Side-chain requirements of a nanobody directed at a DUF1273 protein

A binder at this site on the DUF1273 domain-containing protein of Papillibacter cinnamivorans had to cover nonpolar side chains that lay among acidic and basic ones. Burying the former is generally favorable, whereas stripping water from a charge is costly unless a suitable partner replaces it. The structures and binding effects described here, however plausible, were computed and not measured.

The target sequence was: MNDKQKICCFSGHRPAKLSFGYDEEHPDCLRLKIRLLSLIDEMSKKGVTTFLTGMAQGVDIFAAEAVIDIRRTYPEDKIRLIAVIPYEGQADRWNEKYRERYFNILAKSDDVITLQHRYTDNCMLERDRYMVDSSAYLIAVYNGSKGGTKYTIDYAIKKGLDVTIINPNTLVRENIPPSILKDLTR

The starting nanobody sequence was: EVQLVESGGGVVQPGGSLRLSCAASGFRLYFYPMSWVRQAPGKGPEWVSRIEALDGSTYYADSVKGRFTISRDNSKNTLYLQMNSLRPEDTALYYCARWDWDTQEFESSSQGTLVTVSS

Initially, binder Phe31, Ala53, Leu54 and Trp101 covered a largely helical surface that included target Ile34, Leu37 and Ile70. Binder Arg28 and Asp102 paired with opposite charges on the target. Each design introduced one substitution into the best sequence so far, termed the reference, and was judged against it.

The likely effect of p.Tyr30Ala was stronger predicted binding, and this design became the reference. The tyrosine had only grazed target Asp69, Thr73 and Tyr74. Alanine still brushed Tyr74, while binder Arg28 gained a salt bridge to target Glu76. Removing a bulky, little-used ring may have let its neighbors settle.

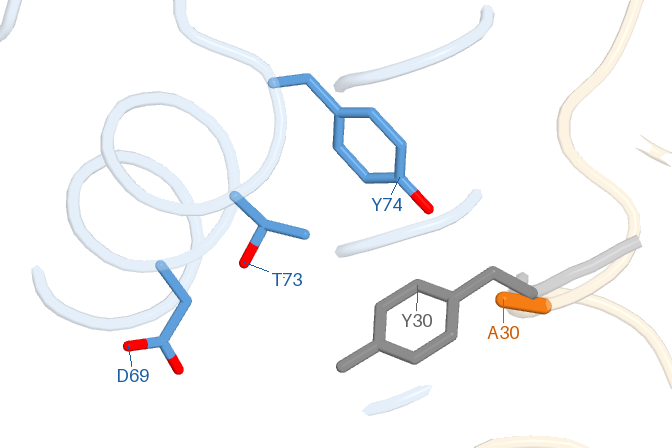
The p.Tyr30Ala site, with the old side chain in gray, the new one in orange, and target Asp69, Thr73 and Tyr74 in blue. These views use one predicted model apiece and draw its polar contacts as dashes; the discussion ignores those that don't recur across predictions.

With p.Gln104Phe, the modelled interaction suffered greatly, and the reference stood. Glutamine had hydrogen-bonded to the backbone of target Thr170 and rested against Val172. A phenyl ring cannot make that bond, but the variant could not be placed reliably, leaving the cause uncertain.

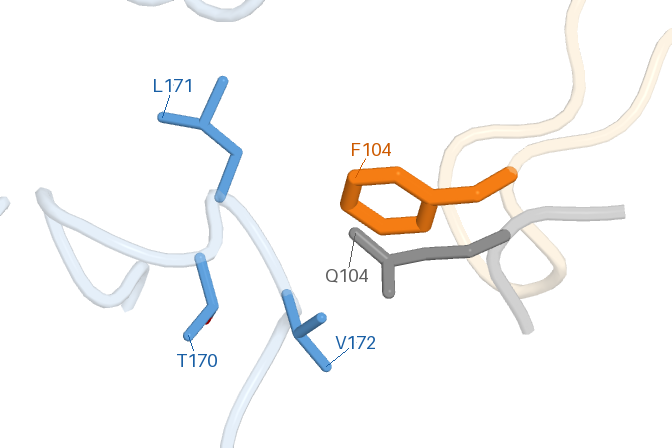
Substitution p.Gln104Phe beside target Thr170, Leu171 and Val172.

The binder next received p.Arg28Glu. Predicted binding declined steeply, and arginine was kept. It had formed salt bridges with target Asp41, Glu76 and Asp77. No dependable geometry emerged for glutamate, which these acids would presumably repel.

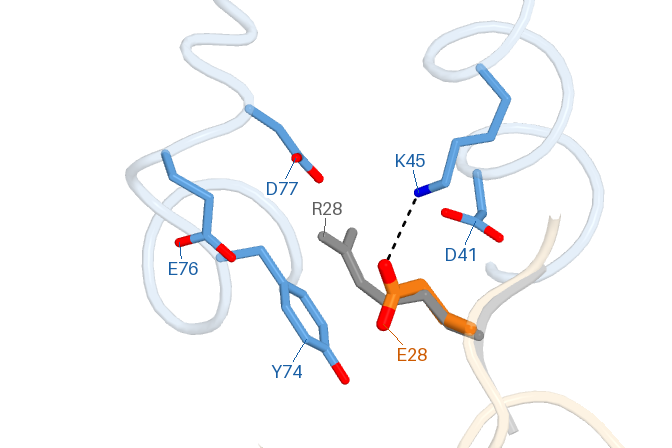
Substitution p.Arg28Glu with target Asp41, Lys45, Glu76 and Asp77.

In the model, p.Asp102Glu rendered the binder less adherent and was discarded. Glutamate preserved the salt bridges to target Arg35 and Arg173 and the hydrogen bond to the Arg173 backbone. However, binder Arg28 lost its backbone hydrogen bond to target Asp41 and its pairing with Glu76, suggesting that the longer acid shifted the whole binder.

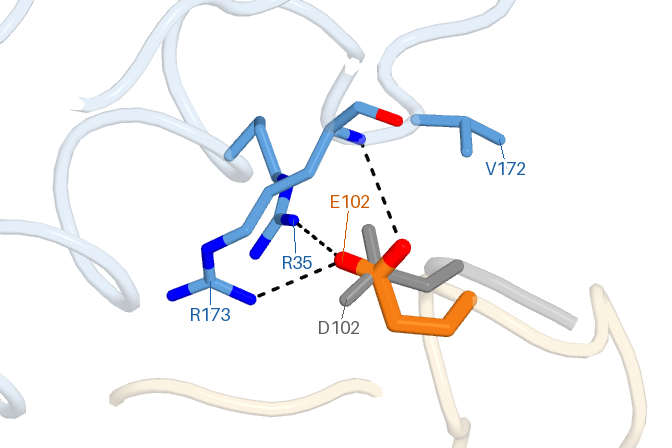
Substitution p.Asp102Glu near target Arg35, Val172 and Arg173.

In predicted binding, the p.Ala53Tyr variant was severely impaired, so alanine stayed. Both residues lay against target Ile34, but with tyrosine present, binder Leu54 lost its own contact there. The ring probably crowded a closely fitted patch.

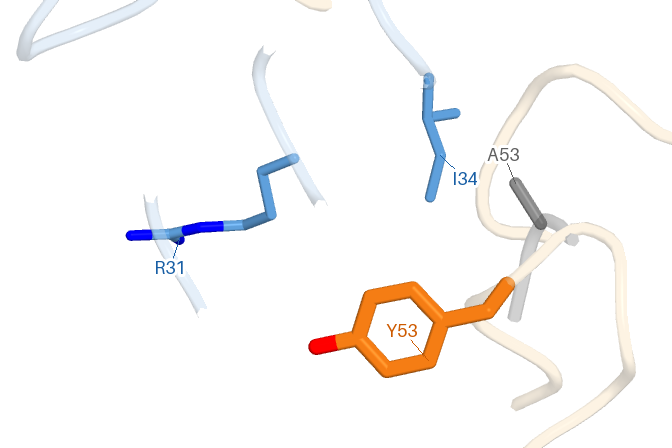
Substitution p.Ala53Tyr beside target Arg31 and Ile34.

Applied to the reference, p.Arg28His yielded a binder predicted to be tighter and was carried forward. Histidine gave up the salt bridges, kept the backbone hydrogen bond to target Asp41 and the packing against Asp41 and Tyr74, and hydrogen-bonded to Lys45 and Asp77. Relief of the repulsion between arginine and target Lys45 may have outweighed the lost ion pairs.

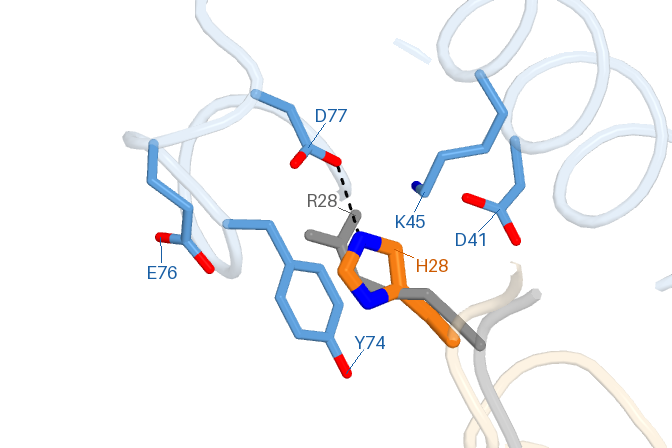
Substitution p.Arg28His with target Asp41, Lys45, Tyr74 and Asp77.

The expected effect of p.Asp102Tyr was much weaker binding, and aspartate was retained. The computation gave no trustworthy arrangement for the variant, but a neutral ring could not have reproduced the salt bridges to target Arg35 and Arg173.

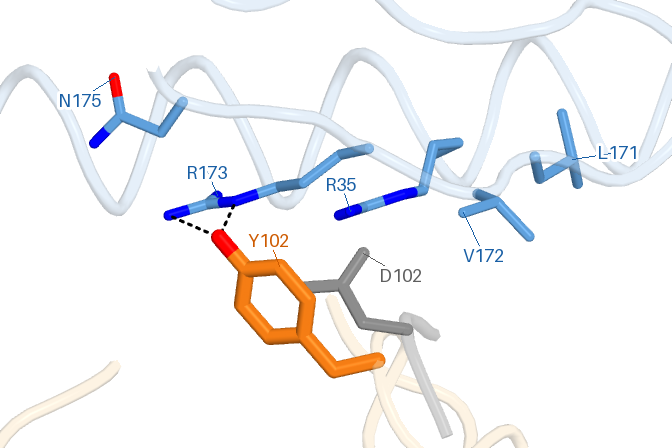
Substitution p.Asp102Tyr near target Arg35, Leu171 and Arg173.

The computed interaction between the target and the p.Glu107Trp variant was essentially unaffected, and the reference remained. Neither side chain engaged the target steadily, which probably explained why so large a chemical change mattered so little.

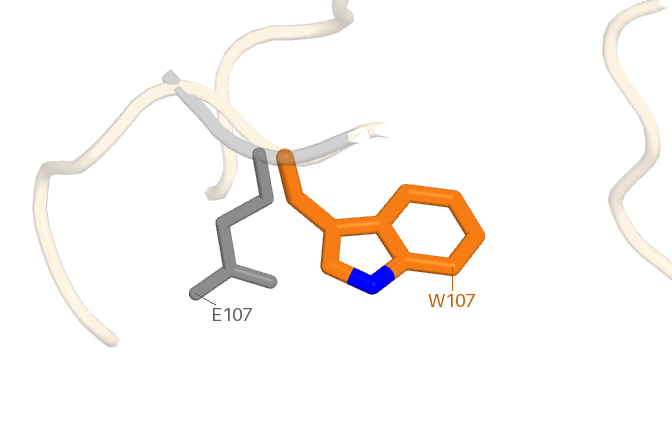
Substitution p.Glu107Trp, with no target residue near enough to be drawn.

Another design introduced p.His28Val. Predicted binding scarcely changed, and histidine stayed. Valine lost the hydrogen bonds to target Lys45 and Asp77 but preserved the backbone bond to Asp41 and the packing against Asp41 and Tyr74. The side-chain hydrogen bonds thus appeared dispensable, although a new contact between binder Phe31 and target Ser38 may have compensated.

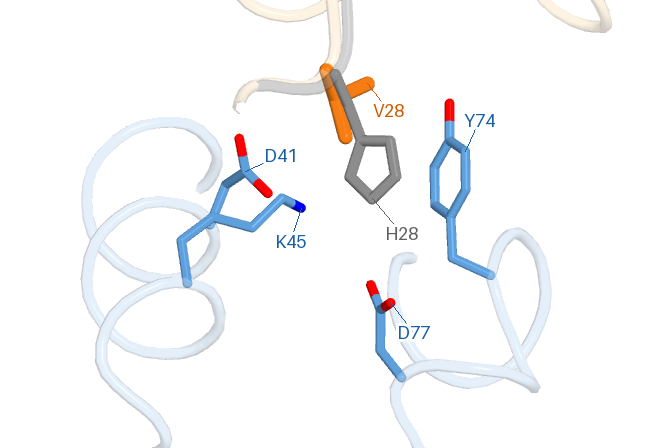
Substitution p.His28Val with target Asp41, Lys45, Tyr74 and Asp77.

The substitution p.Trp101Gly weakened the binder's modelled grip and was set aside. Tryptophan had covered target Ile34, Arg35 and Leu171, whereas glycine hardly reached the latter two. Despite new contacts elsewhere, binder Asp102 lost its hydrogen bond to the target Arg173 backbone, and binder Gln104 left target Val172. The ring may therefore have also braced its own loop.

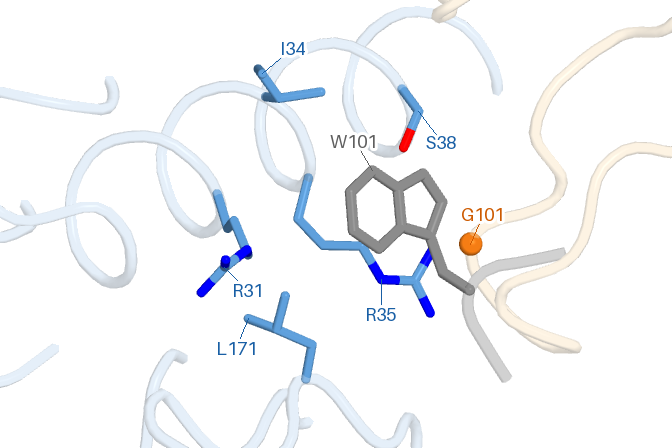
Substitution p.Trp101Gly beside target Ile34, Arg35 and Leu171.

Computed binding of the p.Phe31His variant was greatly impaired, and phenylalanine was kept. Histidine still met target Leu37, Asp41, Ile70 and Tyr74 and added a hydrogen bond to Asp41, but binder His28 lost its hydrogen bonds to target Asp41 and Lys45. A polar ring probably suited this largely nonpolar patch poorly.

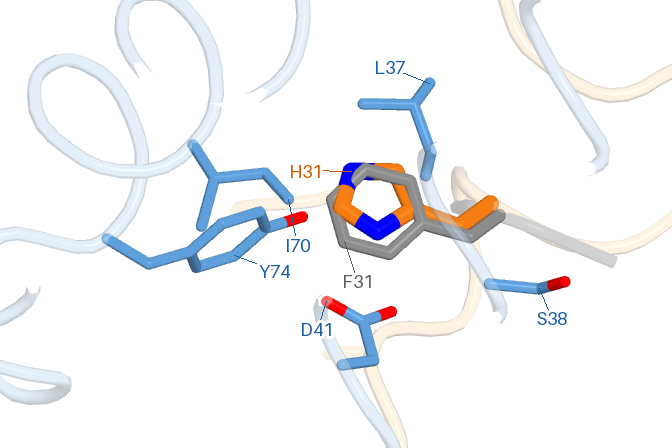
Substitution p.Phe31His among target Leu37, Asp41, Ile70 and Tyr74.

Introducing p.Leu54Tyr yielded a binder predicted to be roughly equivalent to the reference, which was retained. Leucine had touched target Ile34 and Leu37. Tyrosine kept Leu37 but exchanged Ile34 for packing and a hydrogen bond with target Asp69, apparently an even trade.

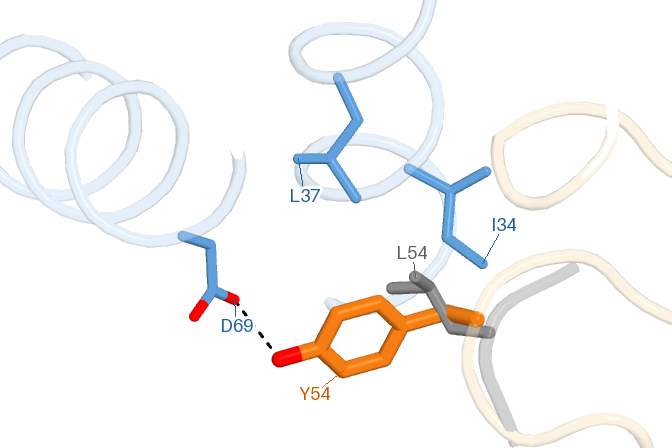
Substitution p.Leu54Tyr near target Ile34, Leu37 and Asp69.

The predicted effect of p.Trp101Tyr was stronger binding, and this design became the reference. Tyrosine remained against target Arg35, relinquished Ile34 and Leu171, and reached Ser38. The smaller ring with its hydroxyl may have matched these polar neighbors better, while still supplying the bulk that glycine lacked.

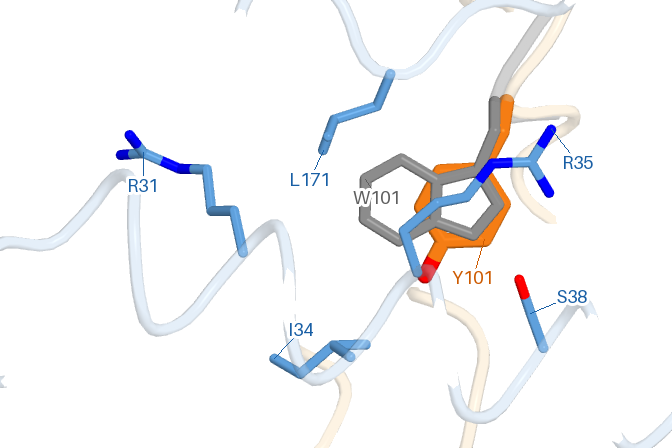
Substitution p.Trp101Tyr with target Ile34, Arg35, Ser38 and Leu171.

With p.Ala53Arg, the modelled interaction suffered badly, and the substitution was dropped. Arginine maintained contact with target Ile34 but brought positive charge near target Arg31, and binder Tyr101 parted from target Ser38. Repulsion may have contributed, although the similar result with neutral tyrosine pointed to size as the shared problem.

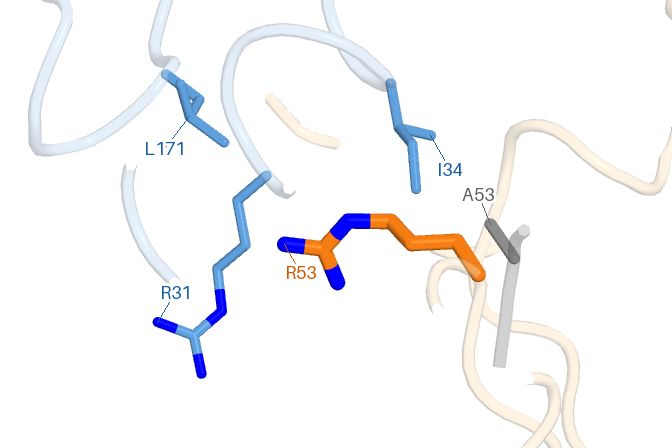
Substitution p.Ala53Arg beside target Arg31, Ile34 and Leu171.

The binder was then given p.Asp102Leu. The outcome was a sharp decline in predicted binding, and the reference stood. Leucine is branched like aspartate but has no charge to offer target Arg35 and Arg173. That explanation remained an inference, since the variant's placement was unresolved.

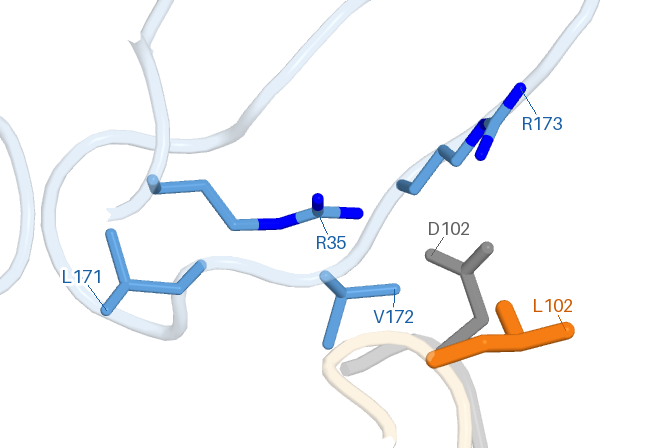
Substitution p.Asp102Leu near target Arg35, Val172 and Arg173.

By computation, p.Phe31Leu rendered the binder less adherent and was not adopted. Leucine held on to target Asp41, Ile70 and Tyr74 but no longer reached Leu37 or Ser38. New hydrogen bonds from binder Tyr32 to target Asp41 and the Ser38 backbone apparently could not make up for the breadth of the phenyl ring.

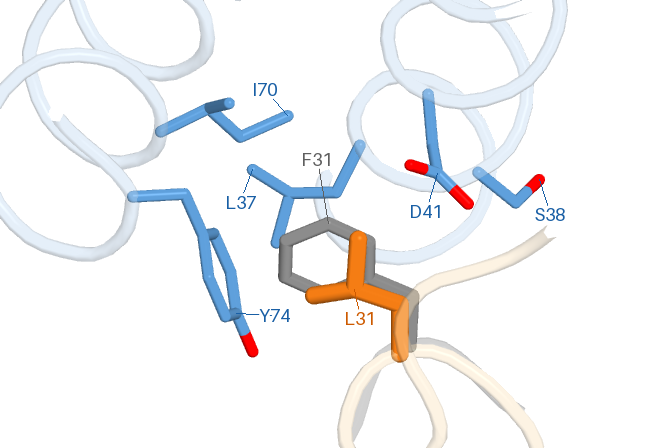
Substitution p.Phe31Leu among target Leu37, Ser38, Ile70 and Tyr74.

In predicted binding, the p.His28Arg variant was impaired, so histidine remained. Arginine replaced the hydrogen bond to target Asp77 with salt bridges to Asp41, Glu76 and Asp77, but again lay near Lys45, and binder Tyr101 lost contact with target Ser38. This agreed with the earlier comparison and suggested that the ion pairs did not repay the cost of placing a charge here.

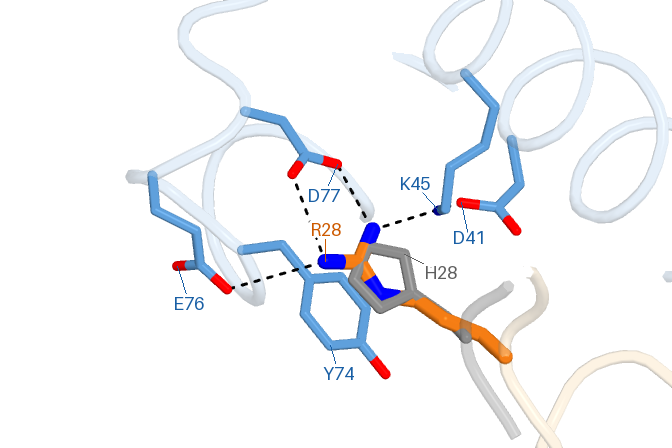
Substitution p.His28Arg with target Asp41, Lys45, Glu76 and Asp77.

The best design overall was p.Arg28His/p.Tyr30Ala/p.Trp101Tyr. It was predicted to bind far better than the starting nanobody, and its interface was modelled with confidence.

Its sequence was: EVQLVESGGGVVQPGGSLRLSCAASGFHLAFYPMSWVRQAPGKGPEWVSRIEALDGSTYYADSVKGRFTISRDNSKNTLYLQMNSLRPEDTALYYCARWDYDTQEFESSSQGTLVTVSS

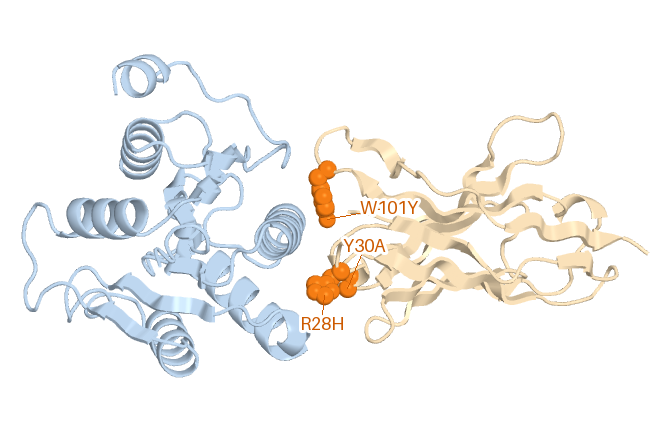
The final complex, with the target in pale blue, the binder in pale orange, and side chains differing from the start as orange spheres.

Taken together, the predictions favored an interface carried by binder Phe31 and Asp102. Position 31 called for a broad nonpolar ring against target Leu37, Ile70 and Tyr74, and position 102 for a short acid pairing with target Arg35 and Arg173. In support, they favored an aromatic residue at binder position 101, preferably tyrosine, alanine at 30 and 53, and glutamine over phenylalanine at 104. Binder position 28 did best with histidine or valine, both largely uncharged, while 54 and 107 tolerated the replacements tried. The features to avoid in the binder, according to these models, were a full charge of either sign at 28, a polar or smaller residue at 31, bulk at 53, loss of the side chain at 101, and a longer or uncharged residue at 102.